A Binder for a MerR-Family Regulator, Followed Change by Change

The target is a MerR HTH family regulatory protein from Parafilimonas; the sequence shown may be only one domain of it.

Target sequence: MENKNLVPAMVCCEHYKIELSFIHSLEQYGFIKTVRVDADEFLEEDELQTLEKFIRMHYELDINMQGIEAINFLLERVQNMKNEIAHLRSRLNVYETKSFHDNL

Starting binder, 87 residues: NFLEELLSKLDTPEDALEFFKTMKENADDLFDYRDEDYDEEKRELVKDFLEEIYEEAKRFMAGDPEKLIDYAINFLKVFYYEVFFDN

Co-folded model of the target and the binder:
Amino acid sequence: MENKNLVPAMVCCEHYKIELSFIHSLEQYGFIKTVRVDADEFLEEDELQTLEKFIRMHYELDINMQGIEAINFLLERVQNMKNEIAHLRSRLNVYETKSFHDNL
Amino acid sequence: NFLEELLSKLDTPEDALEFFKTMKENADDLFDYRDEDYDEEKRELVKDFLEEIYEEAKRFMAGDPEKLIDYAINFLKVFYYEVFFDN
Repeated sequence: MENKNLVPAMVCCEHYKIELSFIHSLEQYGFIKTVRVDADEFLEEDELQTLEKFIRMHYELDINMQGIEAINFLLERVQNMKNEIAHLRSRLNVYETKSFHDNL
Repeated sequence: NFLEELLSKLDTPEDALEFFKTMKENADDLFDYRDEDYDEEKRELVKDFLEEIYEEAKRFMAGDPEKLIDYAINFLKVFYYEVFFDN
């Protein structure tokens, strides 16, 4: 069962001291993905950092699934603002370059 | 750096409470109805969440004010790793 990219969900639960039902809730909301092999349930290794984030939200901050959804939307908004700033800077650079060439 | 500046503003439980109050009161500034991606349902979700977080912060202040500082730091860590630890 050794796939270096998969970790058994039960191992994650024992390691992080969390309930399997929490992982299932995250999957239901689409916040993480699980892989089923026969009767066993696994997480991809690259999902573990994301799982740790949600563990902090739920177990340390007492945030429910709706709150996690709100936080994800806030992060999306911040990313959109960062992208808009990058787009505006790119447009400014094009304008400055065009103005330089026009003056030649 | 920005995280260290934010953390310096969380020296006392009163500072931490003010932080959450400010987030709640300024939630509408995160949304502009003129944006193409404006979504009123998402705005209300965020506002309800920030109001709930502020209520939780008030409960910490009443019961264990020193834990409110930790609560605020942990809340910032959720955003810090996603926004400021660039990958």

Every structure and every outcome described here is computed from modelled complexes of the two proteins, and none has been measured.

Round one makes two changes in the binder, F49L and Y71R. F49, on the third helix, lies against I63, G67, A70 and I71 of the target. Y71, on the fourth helix, rests on target L61 and its side chain hydrogen-bonds to that residue's backbone. The double variant is likely a poorer binder than the starting design, which stays the current lead. The model does not settle on a placement for either new side chain, so the new contacts are unknown. One plausible reason is that L49 fills less space than F49 while R71 puts a charge where an aromatic ring sat, but the two effects cannot be separated.

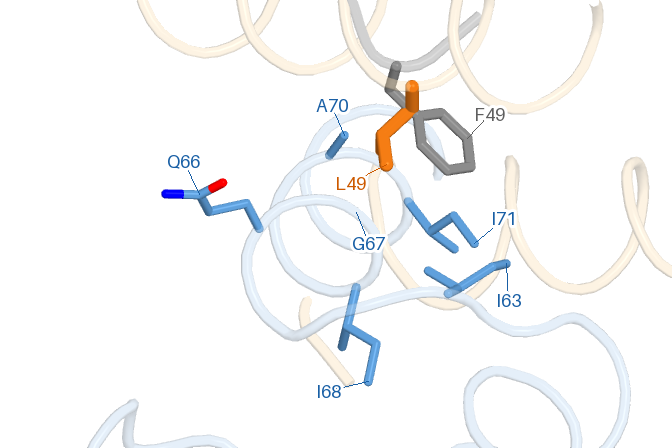
F49L in the binder, with the old side chain in gray, the new one in orange and target residues I63, G67, A70 and I71 among those in blue, the variant being laid onto the earlier design's pose. These views use one predicted model apiece and draw its polar contacts as dashes; the text counts only contacts that most of the models share.

Round two changes R34M, in the loop after the second helix. R34 has no lasting contact with the target. In the event of R34M, affinity for the target will probably decrease, and the current lead is kept. M34 has no reliable modelled position. The change removes a positive charge, but the contacts do not show why that should matter.

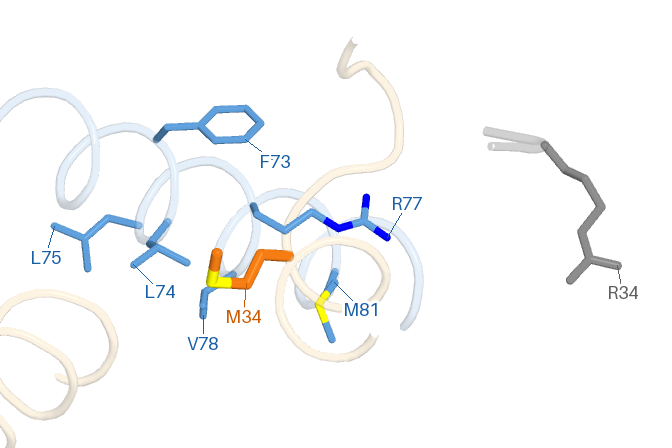
R34M in the binder, laid onto the earlier design's pose, with target residues F73, L74, R77 and V78 among those drawn.

Round three pairs F31Y with F49D. F31, in the same loop as R34, touches target F73; F49 again covers I63, G67, A70 and I71. The predicted outcome for the pair is a loss of affinity, so neither change is carried forward. Neither new side chain can be placed with confidence. D49 probably does much of the harm, since a negative charge is poorly suited to a surface made largely of A70, I71 and I63, though F31Y is not tested alone.

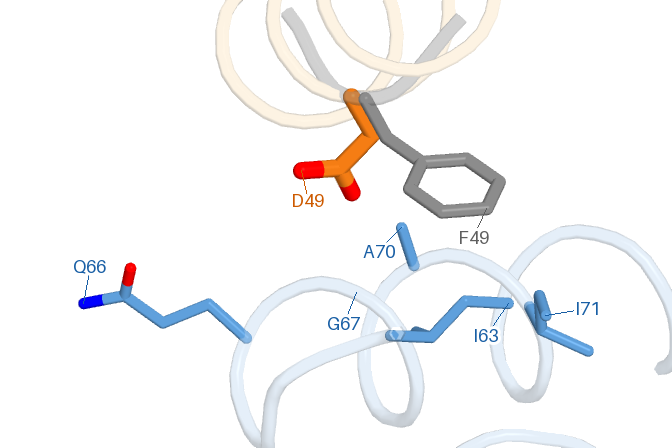
F49D in the binder, laid onto the earlier design's pose, with target residues I63, G67, A70 and I71 among those drawn.

Round four makes N74K and Y81E, both on the fourth helix. N74 only grazes target E60 and L61, and Y81 has no lasting contact. Together, N74K and Y81E are expected to strengthen the complex with the target, and the binder carrying both becomes the current lead. The listed contacts hardly move: K74 grazes the same two residues and E81 still holds nothing steadily. A lysine near the acidic E60 is a reasonable match of charge, but the contacts do not account for the gain or divide it between the changes.

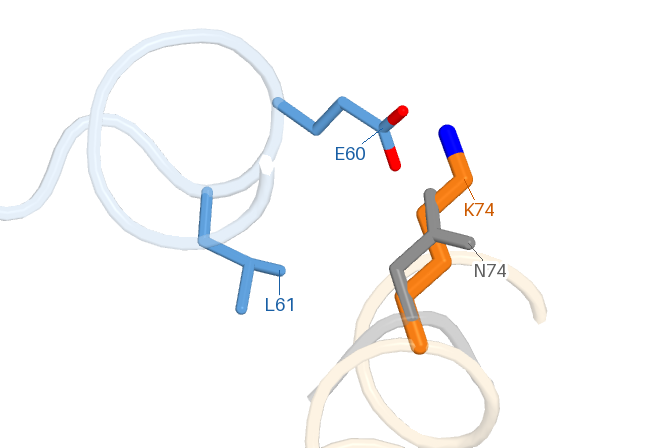
N74K in the binder, with target residues E60 and L61.

Round five changes V83I, near the end of the fourth helix. V83 lies against target V78, and its backbone hydrogen-bonds to target K82. What V83I produces, where the target is concerned, is predicted to be unaltered binding, and the current lead stands without it. I83 keeps both contacts. This fits a swap between two greasy side chains that differ by a single carbon.

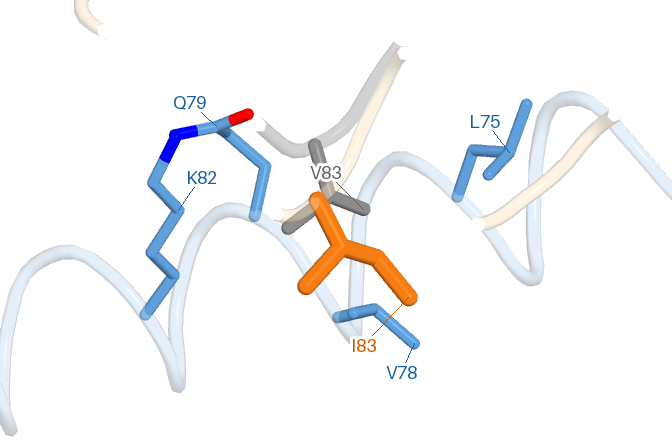
V83I in the binder, with target residues V78 and K82 among those drawn.

Round six combines F49L with V83L. F49 covers I63, G67, A70 and I71 of the target, while V83 touches V78 and uses its backbone to bond with K82. With both changes, the binder may well bind the target less avidly, and the current lead is unchanged. L49 still reaches G67, A70 and I71 but loses I63; L83 keeps the contacts of V83. Elsewhere, binder D37 picks up a salt bridge with target R77, which does not rescue the prediction. The smaller side chain at position 49 is the likelier cause, although V83L is not tested by itself.

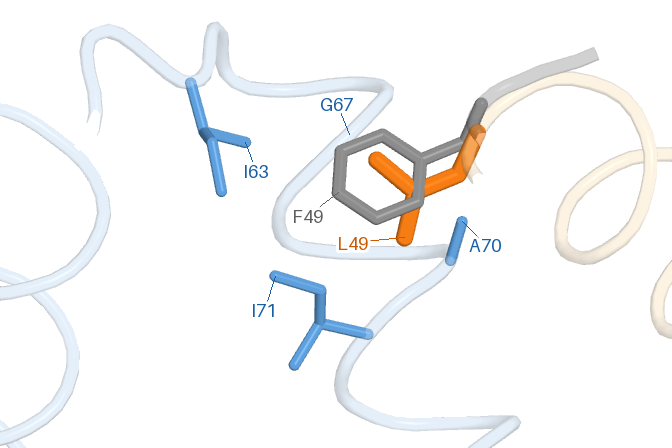
F49L in the binder, with target residues I63, G67, A70 and I71.

Round seven changes F75H, on the fourth helix. F75 lies against target L61. The variant is likely a far poorer binder than the current lead, which is retained. H75 has no dependable modelled position, so its contacts cannot be read. Histidine is smaller and more polar than phenylalanine, which probably makes it a poor partner for a leucine.

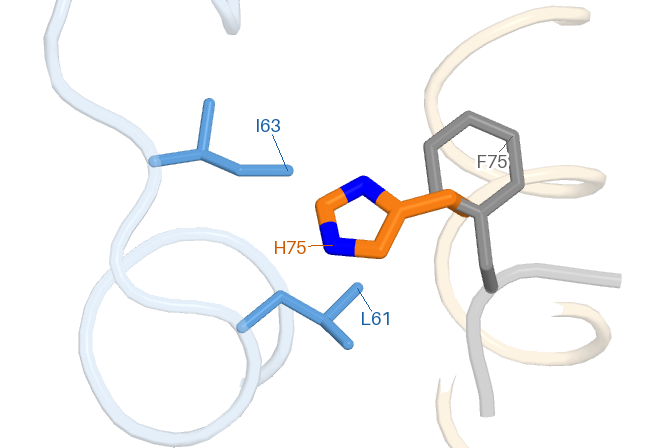
F75H in the binder, laid onto the earlier design's pose, with target residues L61 and I63.

Round eight makes Y71W and F79V, both on the fourth helix. Y71 rests on target L61 and hydrogen-bonds to its backbone; F79 spans I71, L74 and L75. In the event of both changes, affinity for the target will probably decrease, and the current lead stays. W71 still covers L61 but has lost the hydrogen bond, and V79 reaches only L75. Binder F31 gains contact with target R77, and D37 gains a salt bridge to R77 while also coming near the like-charged E76. The likely cost is the contact given up at positions 71 and 79, in shares that cannot be assigned.

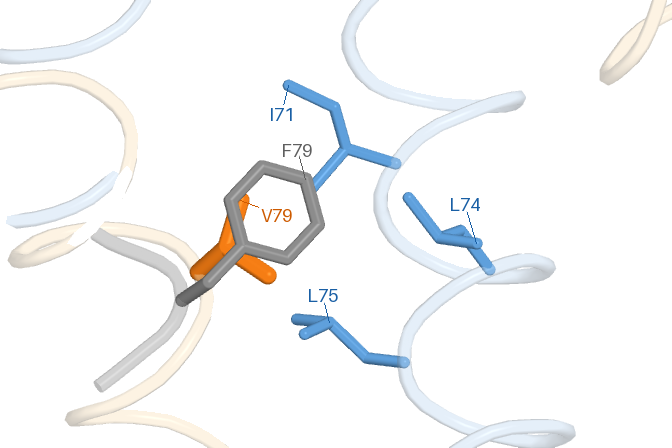
F79V in the binder, with target residues I71, L74 and L75.

Round nine makes Y71H and E81Q. Y71 has the same contact and hydrogen bond at target L61, and E81 has no lasting contact. The predicted outcome is a large loss of affinity, and the current lead is kept. Neither H71 nor Q81 is placed reliably. Histidine lacks both the larger ring and the hydroxyl of tyrosine, which may explain part of the fall; what E81Q adds is unknown.

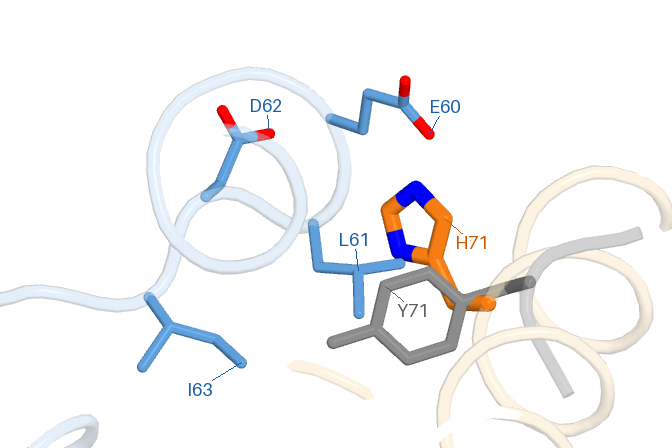
Y71H in the binder, with target residues E60, L61, D62 and I63.

Round ten changes N87Q, at the binder's last residue. N87 just brushes target Q49. N87Q is expected to leave the complex with the target essentially unchanged, and it is not carried forward. Q87 makes no lasting contact. With so little touching the target before or after, there is little here for a side chain to alter.

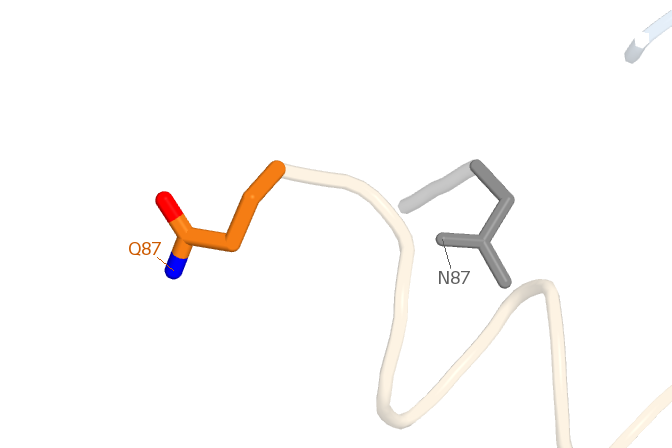
N87Q in the binder, with the old binder laid onto the new pose and no target residue close enough to be drawn.

Round eleven makes three changes, K42R, V78F and V83I. K42, on the third helix, touches target F73 and forms a salt bridge with E76. V78, on the fourth, touches only M57, and V83 has its contact with V78 and backbone bond to K82. What the three produce together, where the target is concerned, is predicted to be tighter binding, and all three enter the current lead. R42 and I83 keep the contacts of the residues they replace, while F78 now spans target K53, R56, M57 and L61. Binder E82 gives up its salt bridge with K53. The wider greasy contact of F78 is the most visible candidate for the gain, and V83I alone made no difference in round five, but K42R remains unseparated.

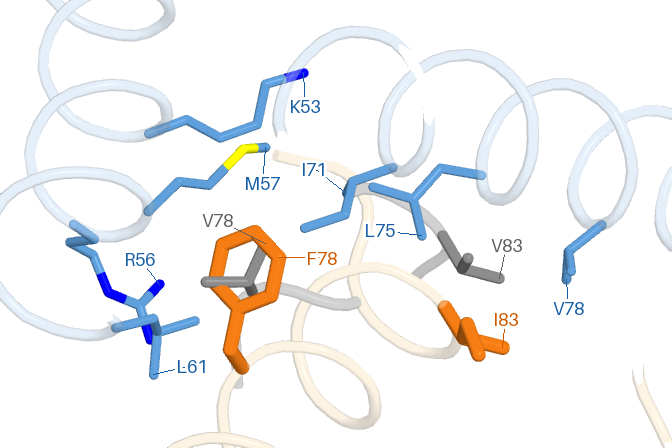
V78F and V83I in the binder, with target residues K53, R56, M57, L61 and V78 among those drawn.

Round twelve makes L30M, V46W and K74I. L30, on the second helix, touches target L74 and its backbone hydrogen-bonds to R77. V46, on the third, touches A70 and L74, and K74 grazes E60 and L61. With these changes, the binder may well bind the target far less avidly, and the current lead is untouched. None of the three new side chains has a trustworthy position. W46 is much bulkier than the valine it replaces and may not fit, but the model cannot single it out.

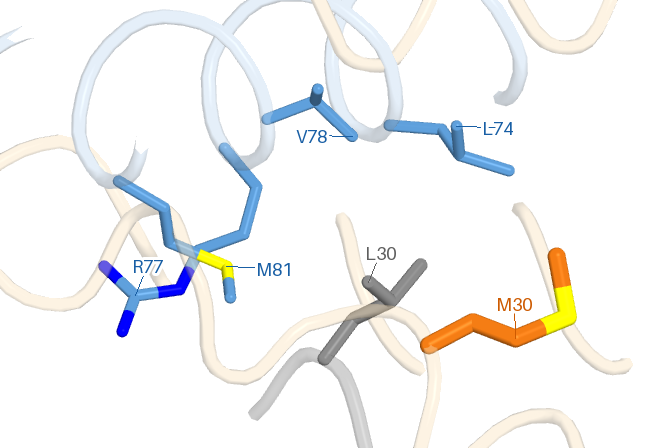
L30M in the binder, laid onto the earlier design's pose, with target residues L74, R77 and V78 among those drawn.

Round thirteen makes E81Y and F84P. In the current lead, E81 forms a salt bridge with target R56, and F84, just past the fourth helix, grazes target K82. The double variant is likely a far poorer binder than the current lead, which remains. Y81 makes no lasting contact, so the salt bridge is gone. P84's backbone bonds to K82, but the bond from I83's backbone to K82 disappears, and binder F78 no longer touches R56. Losing the negative charge opposite R56 probably contributes, alongside whatever F84P does.

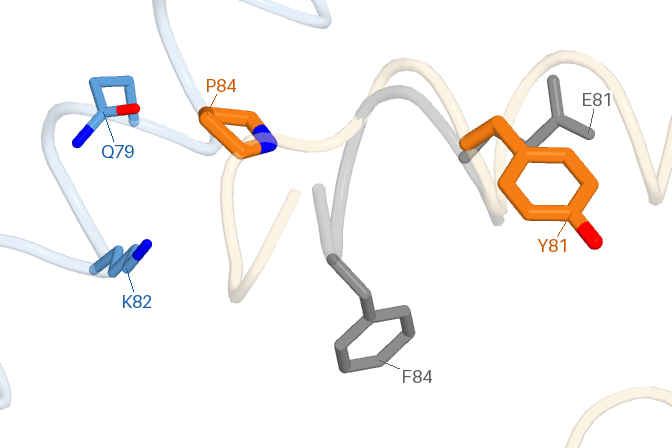
F84P and E81Y in the binder, with the old binder laid onto the new pose and target residues Q79 and K82.

Round fourteen changes E56R, on the binder's third helix. E56 makes no lasting contact in the current lead, though in the starting design it sits near target D62, a residue of the same charge. In the event of E56R, affinity for the target will probably increase, and the change is carried forward. The side chain of the binder's R56 hydrogen-bonds to the backbone of target L61 and D62. The likely reason is that a positive, hydrogen-bonding side chain replaces a negative one beside an acidic residue.

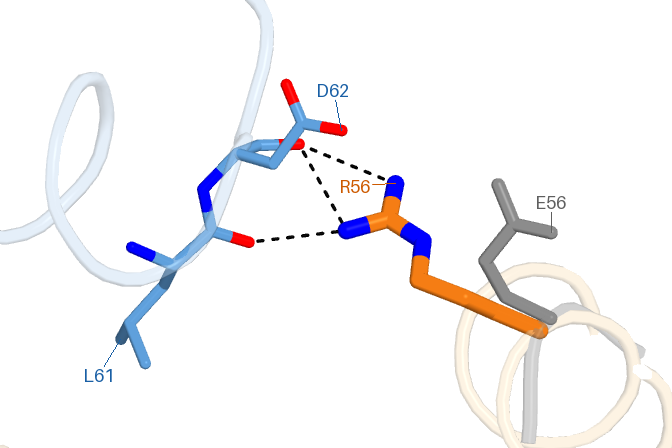
E56R in the binder, with target residues L61 and D62.

Round fifteen makes V46N and F78W. V46 touches target A70 and L74; F78 spans K53, R56, M57, L61 and I71. The predicted outcome is a large loss of affinity, and the current lead is kept. Neither N46 nor W78 settles into a clear position. N46 puts a polar group against A70 and L74, a probable handicap, but the harm cannot be divided between it and the larger W78.

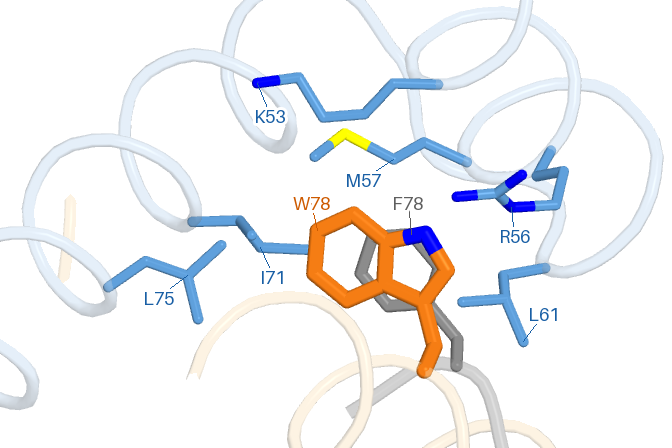
F78W in the binder, with target residues K53, R56, M57, L61 and I71 among those drawn.

Round sixteen changes L30F. L30 touches target L74, and its backbone bonds to R77. L30F is expected to leave the complex with the target about as it was, and the current lead keeps its leucine. F30 still touches L74, adds V78 and retains the backbone bond. The extra greasy contact seems to bring no clear benefit.

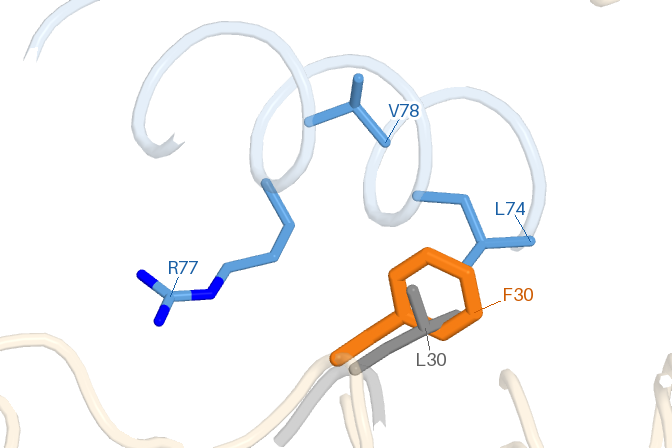
L30F in the binder, with target residues L74, R77 and V78.

Round seventeen changes F75D. F75 lies against target L61. What F75D produces, where the target is concerned, is predicted to be far weaker binding, and the current lead is retained. D75 cannot be placed reliably. A charged, much smaller side chain is probably unsuited to facing a leucine.

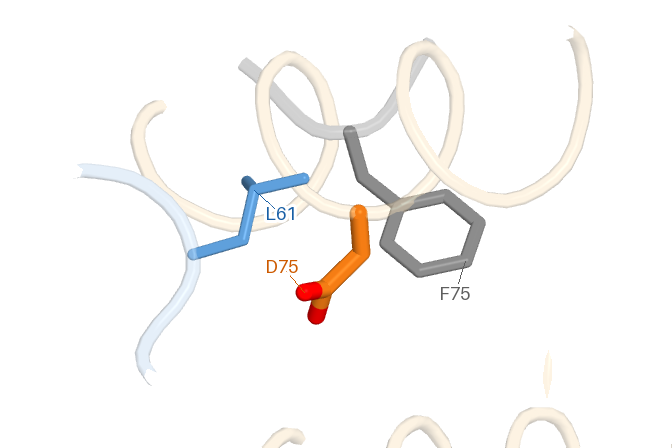
F75D in the binder, laid onto the earlier design's pose, with target residue L61.

The best design overall is therefore the lead from round fourteen, carrying K42R, E56R, N74K, V78F, Y81E and V83I. It is predicted to bind far better than the starting design, and its modelled interface is confident.

Final binder: NFLEELLSKLDTPEDALEFFKTMKENADDLFDYRDEDYDEERRELVKDFLEEIYERAKRFMAGDPEKLIDYAIKFLKFFYEEIFFDN

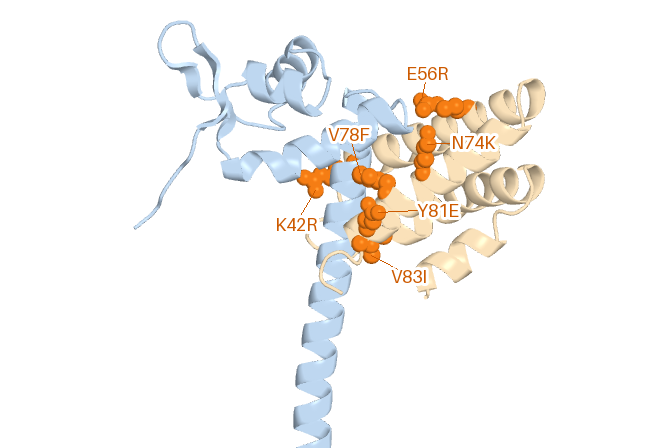
The whole final complex, with the target in pale blue, the binder in pale orange and the side chains that differ from the start as orange spheres.

What this target wants, as far as the predictions go, is a greasy, partly aromatic face with well-matched charges around it. They favor phenylalanine at binder position 49, against target I63, G67, A70 and I71: every variant with leucine or aspartate there fares worse, though always with a second change. The clearest case is position 75, where F75 meets L61 and both histidine and aspartate, each tried alone, are heavily penalized. At position 71 they favor tyrosine, which offers both a ring and a hydrogen bond to the backbone of L61; arginine, tryptophan and histidine all appear in poorer variants, again never alone. Phenylalanine at 78 looks useful for its broad contact, and F79 and V46 are best left as they are, with the caution that their changes came in company.

Charge matters too. An arginine at binder position 56, near D62, is favored on its own evidence. A negative residue at 81 suits target R56, and a positive one at 42 suits E76. D35 and D37 pair with target R77 in the final model, but neither was varied. Positions 30, 83 and 87 tolerate the modest single changes L30F, V83I and N87Q. R34 is worth keeping even though its contacts do not say why. The things to avoid are polar or charged side chains facing L61 or the A70 and I71 surface, smaller side chains where F49 sits, and the loss of a charge that already has its partner.